# Side-chain changes in a minibinder against a putative methylated DNA-protein cysteine methyltransferase

Target sequence, from Gammaproteobacteria: MLGREHLPGREHLPGRERLSSREMAERIWQVLSAIPQGQVTTYGDVARMAGLPGYARLVGSTLARLPEDTKLPWFRVINSQGKITFPKDSPQFRRQMALLRADGVTVVDGKIAKTFRWMP

Starting binder, 82 residues: QKRKREKYKEAFNYYEFFKNIEEDDDEGEGDGEGEVELVKEYLSFAKEFFKENGFSDEDFEEYVILFIRFLKKEKLLKKLKQ

Predicted starting complex, target first:
Amino acid sequence: MLGREHLPGREHLPGRERLSSREMAERIWQVLSAIPQGQVTTYGDVARMAGLPGYARLVGSTLARLPEDTKLPWFRVINSQGKITFPKDSPQFRRQMALLRADGVTVVDGKIAKTFRWMP
Amino acid sequence: QKRKREKYKEAFNYYEFFKNIEEDDDEGEGDGEGEVELVKEYLSFAKEFFKENGFSDEDFEEYVILFIRFLKKEKLLKKLKQ
């Protein structure tokens, strides 16, 4: 769909890895698909596991671009403070909270206890 | 003004989302370099978001003006609180 967007951050990867936007997204998708039911992780941890340390915002944008009917468990990813990252008055916050609760994760005031953290 | 920001509220919700992924890092306060990258990545996303939600190119141009004004106001308020 959008064949010509150039994100400067991709050009700043050290060491001649030459990762395209698609290749980075595929690594993130693979990590995302591995998060077990009833567990959560952070954007930073997904980035690290995808071989993209320091790219938490890239993880966030990759997840935000997922189609609405995705089977990938984007809702299992939260910020480093253990919170749902969308504003509490947003539809996205309510949707993520509902999906987490259906997944067996306790959510209180947008927070998820460390006992739900995925520890691979 | 404020009424125009409500037209684009969902886009602002995504900005808050992007901002809060790496909230309260010292990098964001010290240099602005991380903030420039945040804004570039967000605006790339927002352009796609506007297209997918049926907004015109003119709507996106209007939003960018409002968004930049918001950023300037936010930075001014932050300086006044120091």
């Amino acid at each position: 769909m959008l064949g010509r967007e150039h994100l400067p951050g991709r050009e700043h990867l050290p060491g001649r890895e030459r990762l395209s936007s698609r290749e980075m997204a595929e690594r993130i998708w693979q990590v995302l698909s591995a998060i077990p039911q009833g567990q959560v992780t952070t954007y930073g941890d997904v980035a690290r596991m995808a071989g993209l340390p320091g790219y938490a915002r890239l993880v966030g944008s990759t997840l935000a671009r997922l189609p609405e009917d995705t089977k990938l468990p984007w809702f299992r990813v939260i910020n480093s403070q253990g919170k749902i990252t969308f504003p509490k008055d947003s539809p996205q916050f309510r949707r993520q909270m509902a999906l987490l609760r259906a997944d067996g994760v306790t959510v209180v005031d947008g927070k998820i206890a460390k006992t739900f953290r995925w520890m691979p | 003004q404020k009424r125009k920001r409500e037209k684009y509220k969902e886009a602002f919700n995504y900005y808050e989302f992007f901002k809060n992924i790496e909230e309260d890092d010292d990098e964001g306060e010290g240099d602005g370099e991380g903030e420039v990258e945040l804004v570039k990545e967000y605006l790339s996303f927002a352009k796609e978001f506007f297209k997918e939600n049926g907004f015109s190119d003119e709507d996106f141009e209007e939003y960018v003006i409002l968004f930049i004004r918001f950023l300037k106001k936010e930075k001014l308020l932050k300086k006044l609180k120091q």

The site spanned helical target residues, including Tyr43, Ala56, Arg57, Gly60, Ser61, Ala64 and Arg65, and a loop running through Asn79 to Ser90. The binder's first helix lay across both regions, with its second helix alongside target Arg57 and Arg65. All structures and outcomes below were computed, and none was verified by experiment.

Each step modified the template, the best design at that point. Residues belong to the binder unless assigned to the target.

## Step 1: E16D+I21V+E27D+L38V

These substitutions were predicted to reduce affinity greatly. Each shortened a side chain. Val21 still met target Tyr43, Ala56 and Arg57, Asp16 target Pro87, and Val38 target Arg57, though perhaps less snugly. Salt bridges from Lys9 to target Asp89 and Glu48 to target Arg65 disappeared.

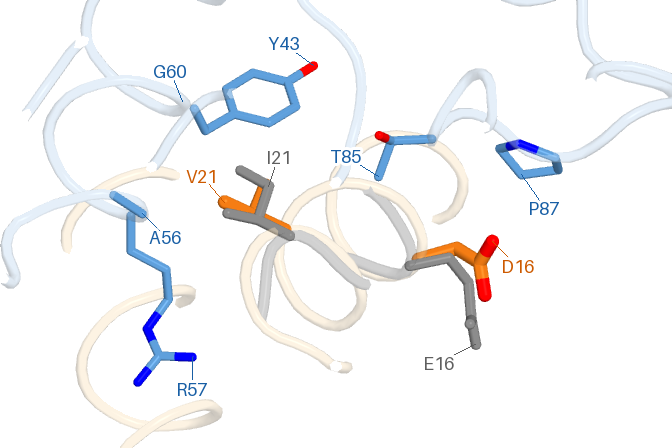
I21V and E16D near target Tyr43, Ala56, Arg57 and Pro87, with old side chains gray, new ones orange and target residues blue. Throughout, dashed lines are the polar contacts of just the one model drawn; the discussion ignores those that don't recur across predictions.

## Step 2: Y14Q+E22D+G34K

This variant was modelled as much looser than the template. Tyr14 had rested against target Ala64, Phe86 and Gln92, whereas Gln14 found no stable partner, suggesting that this largely nonpolar patch suited a ring. The binder shifted, residue 22 moved from target Ala56 to Ser80, and both salt bridges broke.

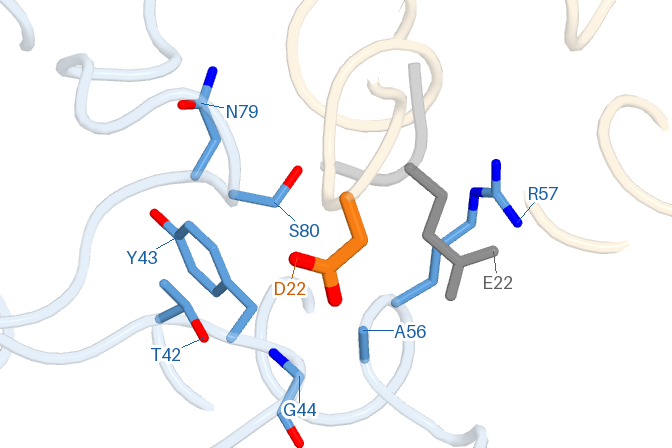
E22D with target Ala56, Arg57, Asn79 and Ser80.

## Step 3: N13S+Y14Q+L38E+K40F

These changes likely made a far looser binder, according to the model. No reliable complex emerged. Asn13 had covered target Pro87 and Ser90, and Leu38 had leaned on target Arg57; shrinking one and charging the other may have compounded the loss of Tyr14.

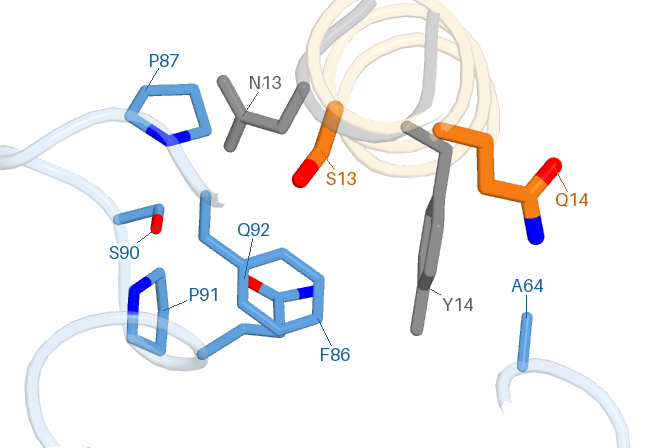
N13S and Y14Q with target Ala64, Phe86, Pro87, Ser90 and Gln92.

## Step 4: E22N+E23F+E37K

Against this variant, the template was expected to remain much the stronger binder. The model could not place it with confidence. Phe23 could not reproduce the hydrogen bond from Glu23 to target Gln81, and three acids were removed from a binder facing target arginines, but the cause stayed unresolved.

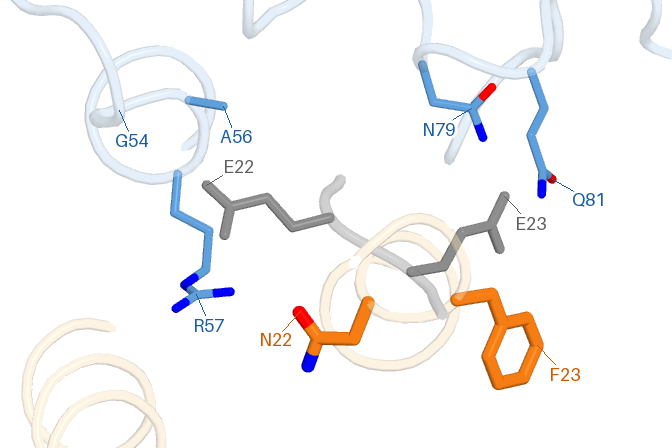
E22N and E23F laid onto the earlier pose, with target Ala56, Arg57 and Gln81.

## Step 5: E16S+E23Q+L38E+E41Y

These substitutions reduced predicted affinity. Tyr41 gained packing and hydrogen bonds at target Arg57 and Ser61. However, Glu38 only grazed that arginine, Gln23 let go of target Gln81, and the Glu48 salt bridge opened. These losses may have outweighed the new contacts.

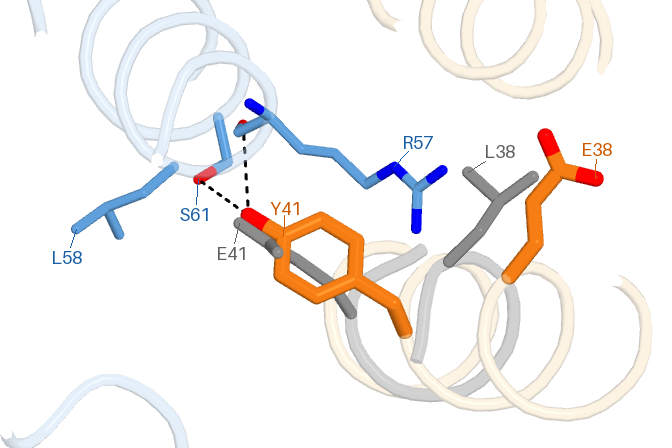
E41Y and L38E with target Arg57, Leu58 and Ser61.

## Step 6: E10N+Y14H+E41K+F45L

This combination was predicted to bind far more loosely, and its placement was uncertain. It reduced both Tyr14 and Phe45, the rings flanking target Ala64, and put a lysine near target Arg57. Poorer packing and charge repulsion were both plausible causes.

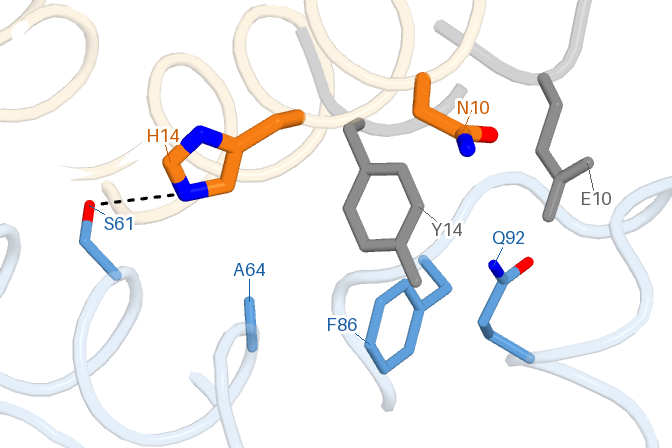
Y14H and E10N with target Ala64, Phe86 and Gln92.

## Step 7: Y14K+E22Q+E37K+L38Q

These changes probably loosened binding greatly, by the model's estimate. No dependable arrangement was found. Flexible polar chains replaced Tyr14 and Leu38, presumably giving poorer cover to target Phe86 and the aliphatic stem of target Arg57.

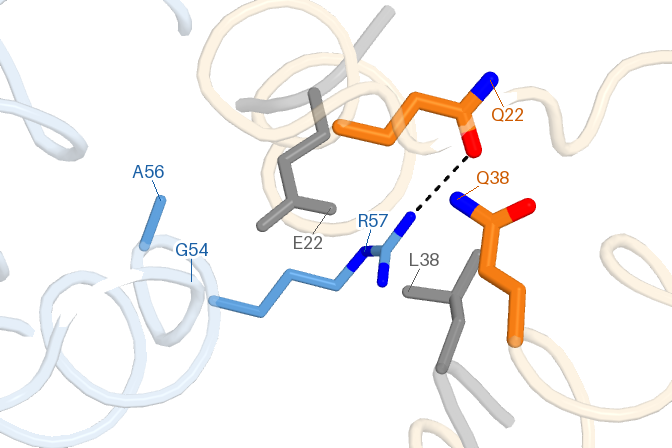
E22Q and L38Q with target Gly54, Ala56 and Arg57.

## Step 8: E16H+E23D+E37K+L38I

This variant was expected to roughly match the template, which was retained. His16 still touched target Pro87, and Ile38 preserved hydrophobic contact with target Arg57. The bonds from residue 23 to target Gln81 and from Lys9 to target Asp89 vanished, so neither appeared essential.

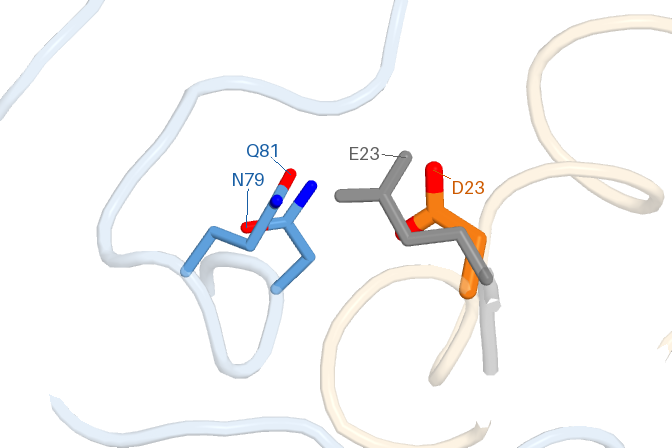
E23D with target Asn79 and Gln81.

## Step 9: F17M+I21K+E37Q+E48D

These substitutions sharply reduced predicted affinity and left no trustworthy complex. Phe17 had sat among target Tyr43, Gly60, Thr85 and Phe86, with Ile21 one helical turn away. Methionine lacked the flat ring, and Lys21 would have brought positive charge beside target Arg57, probably disrupting this central packing.

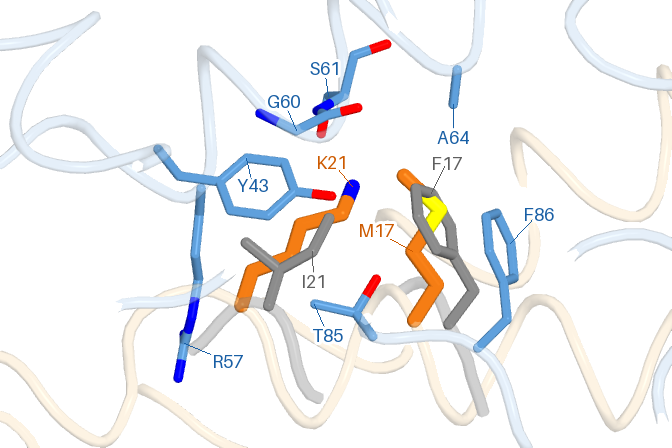
F17M and I21K with target Tyr43, Arg57, Gly60, Thr85 and Phe86.

## Step 10: N13Y+F17Y+K72E

This variant was modelled as tighter and became the template. Tyr13 extended the contact with target Pro87 and Ser90 to Asp89 and Pro91, hydrogen bonding to the backbone and side chain of that aspartate. Tyr17 kept the phenylalanine's packing and added hydrogen bonds to target Tyr43 and the Gly60 backbone.

The binder shifted and lost the Lys9 salt bridge, while Glu72 lay outside the interface. Rings that could both pack and hydrogen bond plausibly explained the gain, although their contributions were not separated.

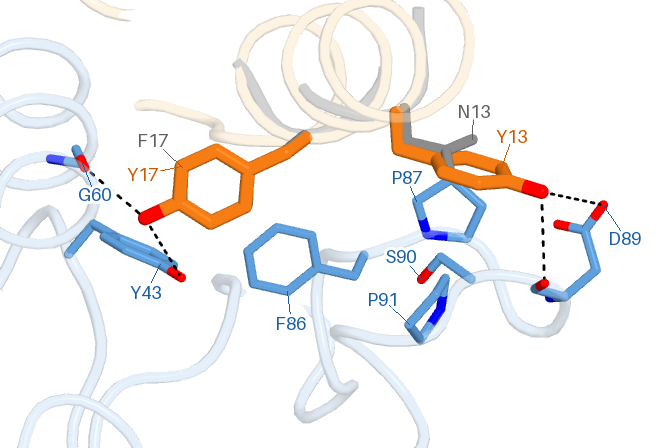
F17Y and N13Y with target Tyr43, Gly60, Phe86, Pro87, Asp89 and Pro91.

## Step 11: I21R+L38E+F45Y

These changes likely produced a much weaker binder, for which the model found no convincing position. Ile21 had lain against target Tyr43 and Ala56. Arginine, like lysine earlier, probably suited that nonpolar surface poorly, though the changes at 38 and 45 could also have contributed.

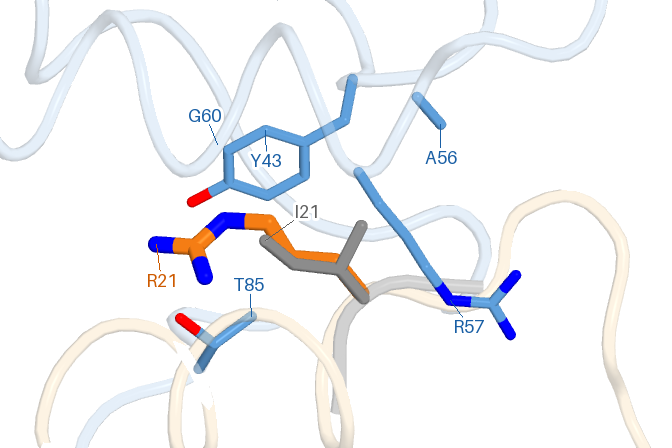
I21R with target Tyr43, Ala56, Arg57 and Thr85.

## Step 12: Y17L+E22Y+E23V+E27Y

The template was expected to outperform this variant by a wide margin. Leu17 kept target Thr85 and Phe86 but no longer reached Tyr43 or Gly60, and Tyr13 lost its hydrogen bonds to target Asp89. New backbone bonds from Tyr22 to target Gly54 and Ala56 apparently did not compensate.

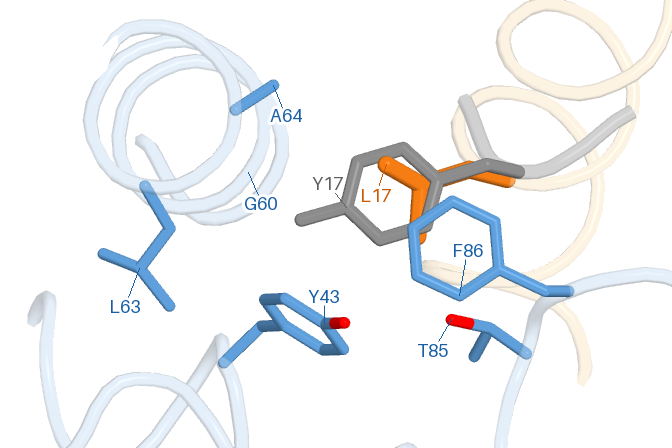
Y17L with target Tyr43, Gly60, Thr85 and Phe86.

## Step 13: Y14H+N20D+D24R+F45V

These substitutions were predicted to lower affinity substantially. His14 disengaged from target Ala64 and Phe86, and Val45 exchanged target Ala64 and Arg65 for Ser61. Arg24 gave up the aspartate's salt bridge with target Arg48, along with an unfavorable approach to target Asp45. The smaller side chains at 14 and 45 seemed unable to span the original surface.

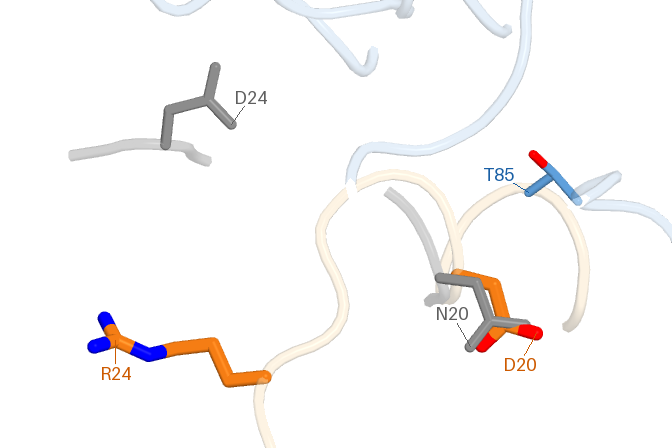
D24R and N20D near target Thr85, with the old binder laid onto the new pose.

## Step 14: D25W+E41Y+S44Y

This combination was computed to be looser than the template. Tyr41 again engaged target Arg57 and Ser61, but Trp25 and Tyr44 added little contact. The binder moved, and Tyr13 lost its bond to the side chain of target Asp89. Removing two acids may also have mattered.

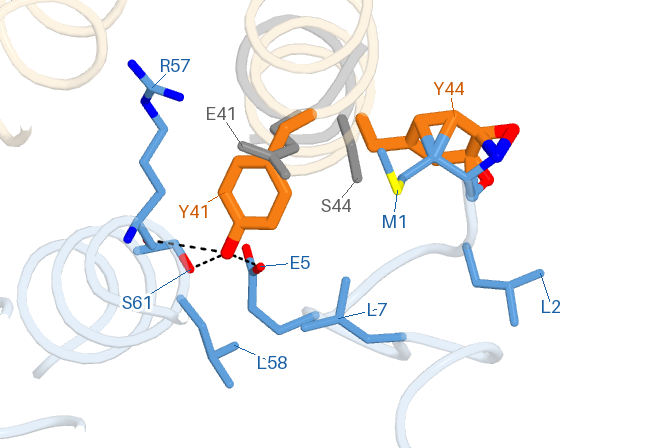
E41Y and S44Y with target Arg57, Leu58 and Ser61.

## Step 15: Y13N+F18T+G34Y+L38Y

These changes likely weakened binding severely, as modelled, and the complex was poorly defined. Asn13 surrendered the tyrosine's reach along the target loop, and Thr18 removed a ring from target Ser61. Since the starting binder had tolerated Asn13, that reversion alone was an unlikely explanation.

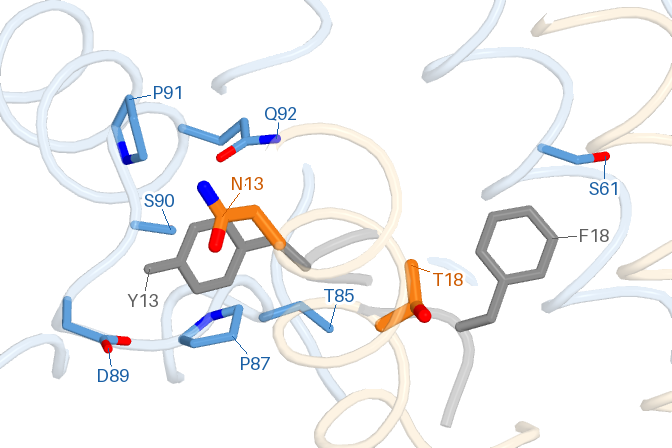
Y13N and F18T laid onto the earlier pose, with target Ser61, Pro87, Asp89 and Pro91.

## Step 16: R5M+E22A+D25Q+E52K

This variant was expected to outperform the template and replaced it. Ala22 traded the glutamate's hydrogen bond with target Ser80 for packing against Arg57, and Gln25 reached target Ala56. Met5 and Lys52 made no lasting target contact.

As the binder resettled, Tyr14 gained target Gln92, Phe18 target Ala64, and Ile21 target Thr85. Tyr17 lost its hydrogen bond to target Tyr43, and Leu38 and Glu41 stopped packing against target Arg57. Closer seating of the first helix may have driven the improvement, but no single change could be credited.

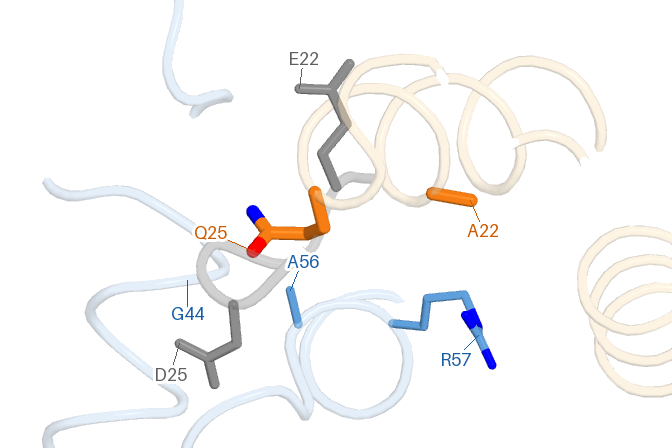
E22A and D25Q with target Ala56 and Arg57, the old binder laid onto the new pose.

## Step 17: Y13L+Y17V+Q25S+F45I

These substitutions greatly reduced predicted affinity. Leu13 lost target Asp89 and Pro91, Val17 lost target Tyr43 and Gly60, and Ile45 moved from target Ala64 and Arg65 to Ser61. Ser25 scarcely reached target Ala56. Hydrophobicity alone seemed a poor replacement for aromatic reach.

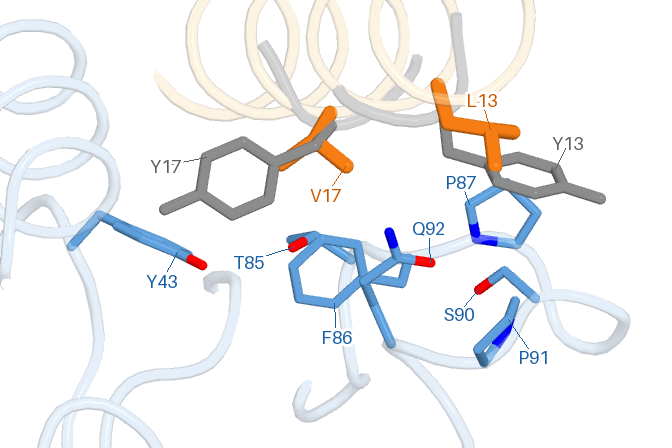
Y13L and Y17V with target Tyr43, Thr85, Phe86, Pro87 and Pro91.

## Step 18: Y13A+Y14D+F45Y+E48D

This variant was modelled as looser. Ala13 touched only target Pro87, and Asp14 exchanged ring packing for a hydrogen bond to target Gln92. Tyr45 preserved the contacts with target Ala64 and Arg65, and Asp48 kept the salt bridge. Lost packing at 13 and 14 was therefore the likelier cause.

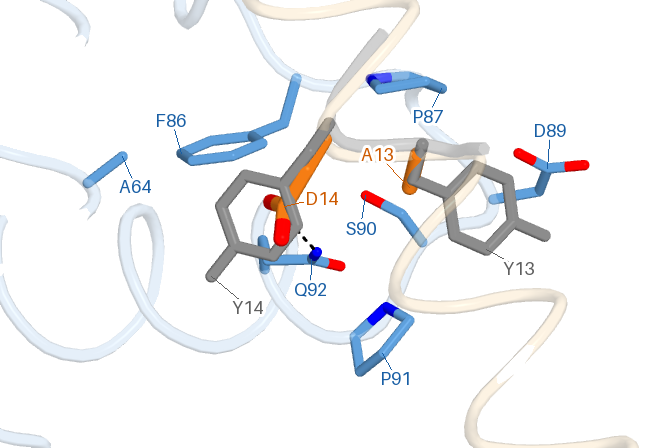
Y13A and Y14D with target Ala64, Phe86, Pro87 and Gln92.

## Step 19: A11L+E16D+I68K

These changes likely made a looser binder, in the model's assessment. Asp16 still met target Pro87, and neither Leu11 nor Lys68 engaged the target. Tyr14 slipped from target Gln92, but the contacts offered little further explanation.

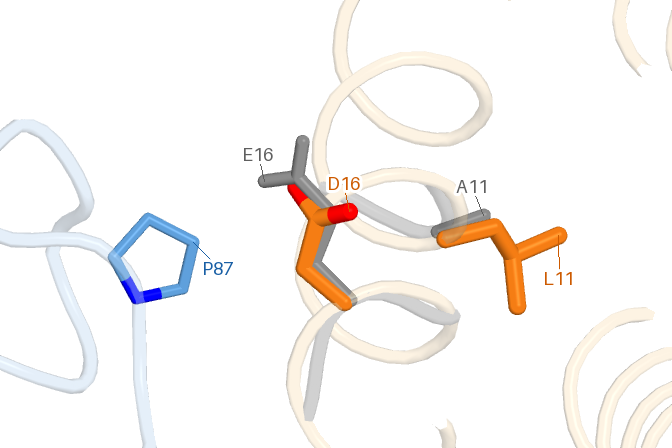
E16D and A11L with target Pro87.

## Final design

The best design came from step 16 and carried N13Y+F17Y+K72E and R5M+E22A+D25Q+E52K. It was predicted to bind more tightly than the starting binder, with a confidently modelled interface.

Final sequence: QKRKMEKYKEAFYYYEYFKNIAEDQDEGEGDGEGEVELVKEYLSFAKEFFKKNGFSDEDFEEYVILFIRFLEKEKLLKKLKQ

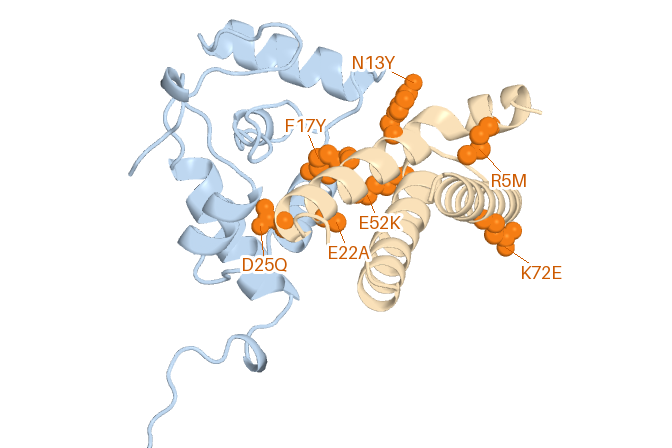
The whole final complex, with the target pale blue, the binder pale orange and side chains differing from the start as orange spheres.

## What the target favored

The predictions favored an aromatic face on the binder's first helix: Tyr13 along target Pro87 to Pro91, Tyr14 against target Ala64 and Phe86, Tyr17 between target Tyr43 and Phe86, and Phe18 on target Ser61 and Ala64. Tyrosine at 13 and 17 also supplied hydrogen bonds to the target backbone. Nonpolar Ile21, small Ala22 and neutral Gln25 completed the cover around target Ala56 and Arg57.

On the second helix, the predictions favored a ring at 45 and acids at 41 and 48, paired with target Arg57 and Arg65, respectively. Asn20 and Asp24 added hydrogen bonds to target Asn79 and Ser80.

The model disfavored variants that replaced Tyr14, put aliphatic residues at 17 or 45, placed positive charge at 21, or introduced tyrosine at 41 despite its extra contacts. Because every step combined changes, these preferences remained inferences.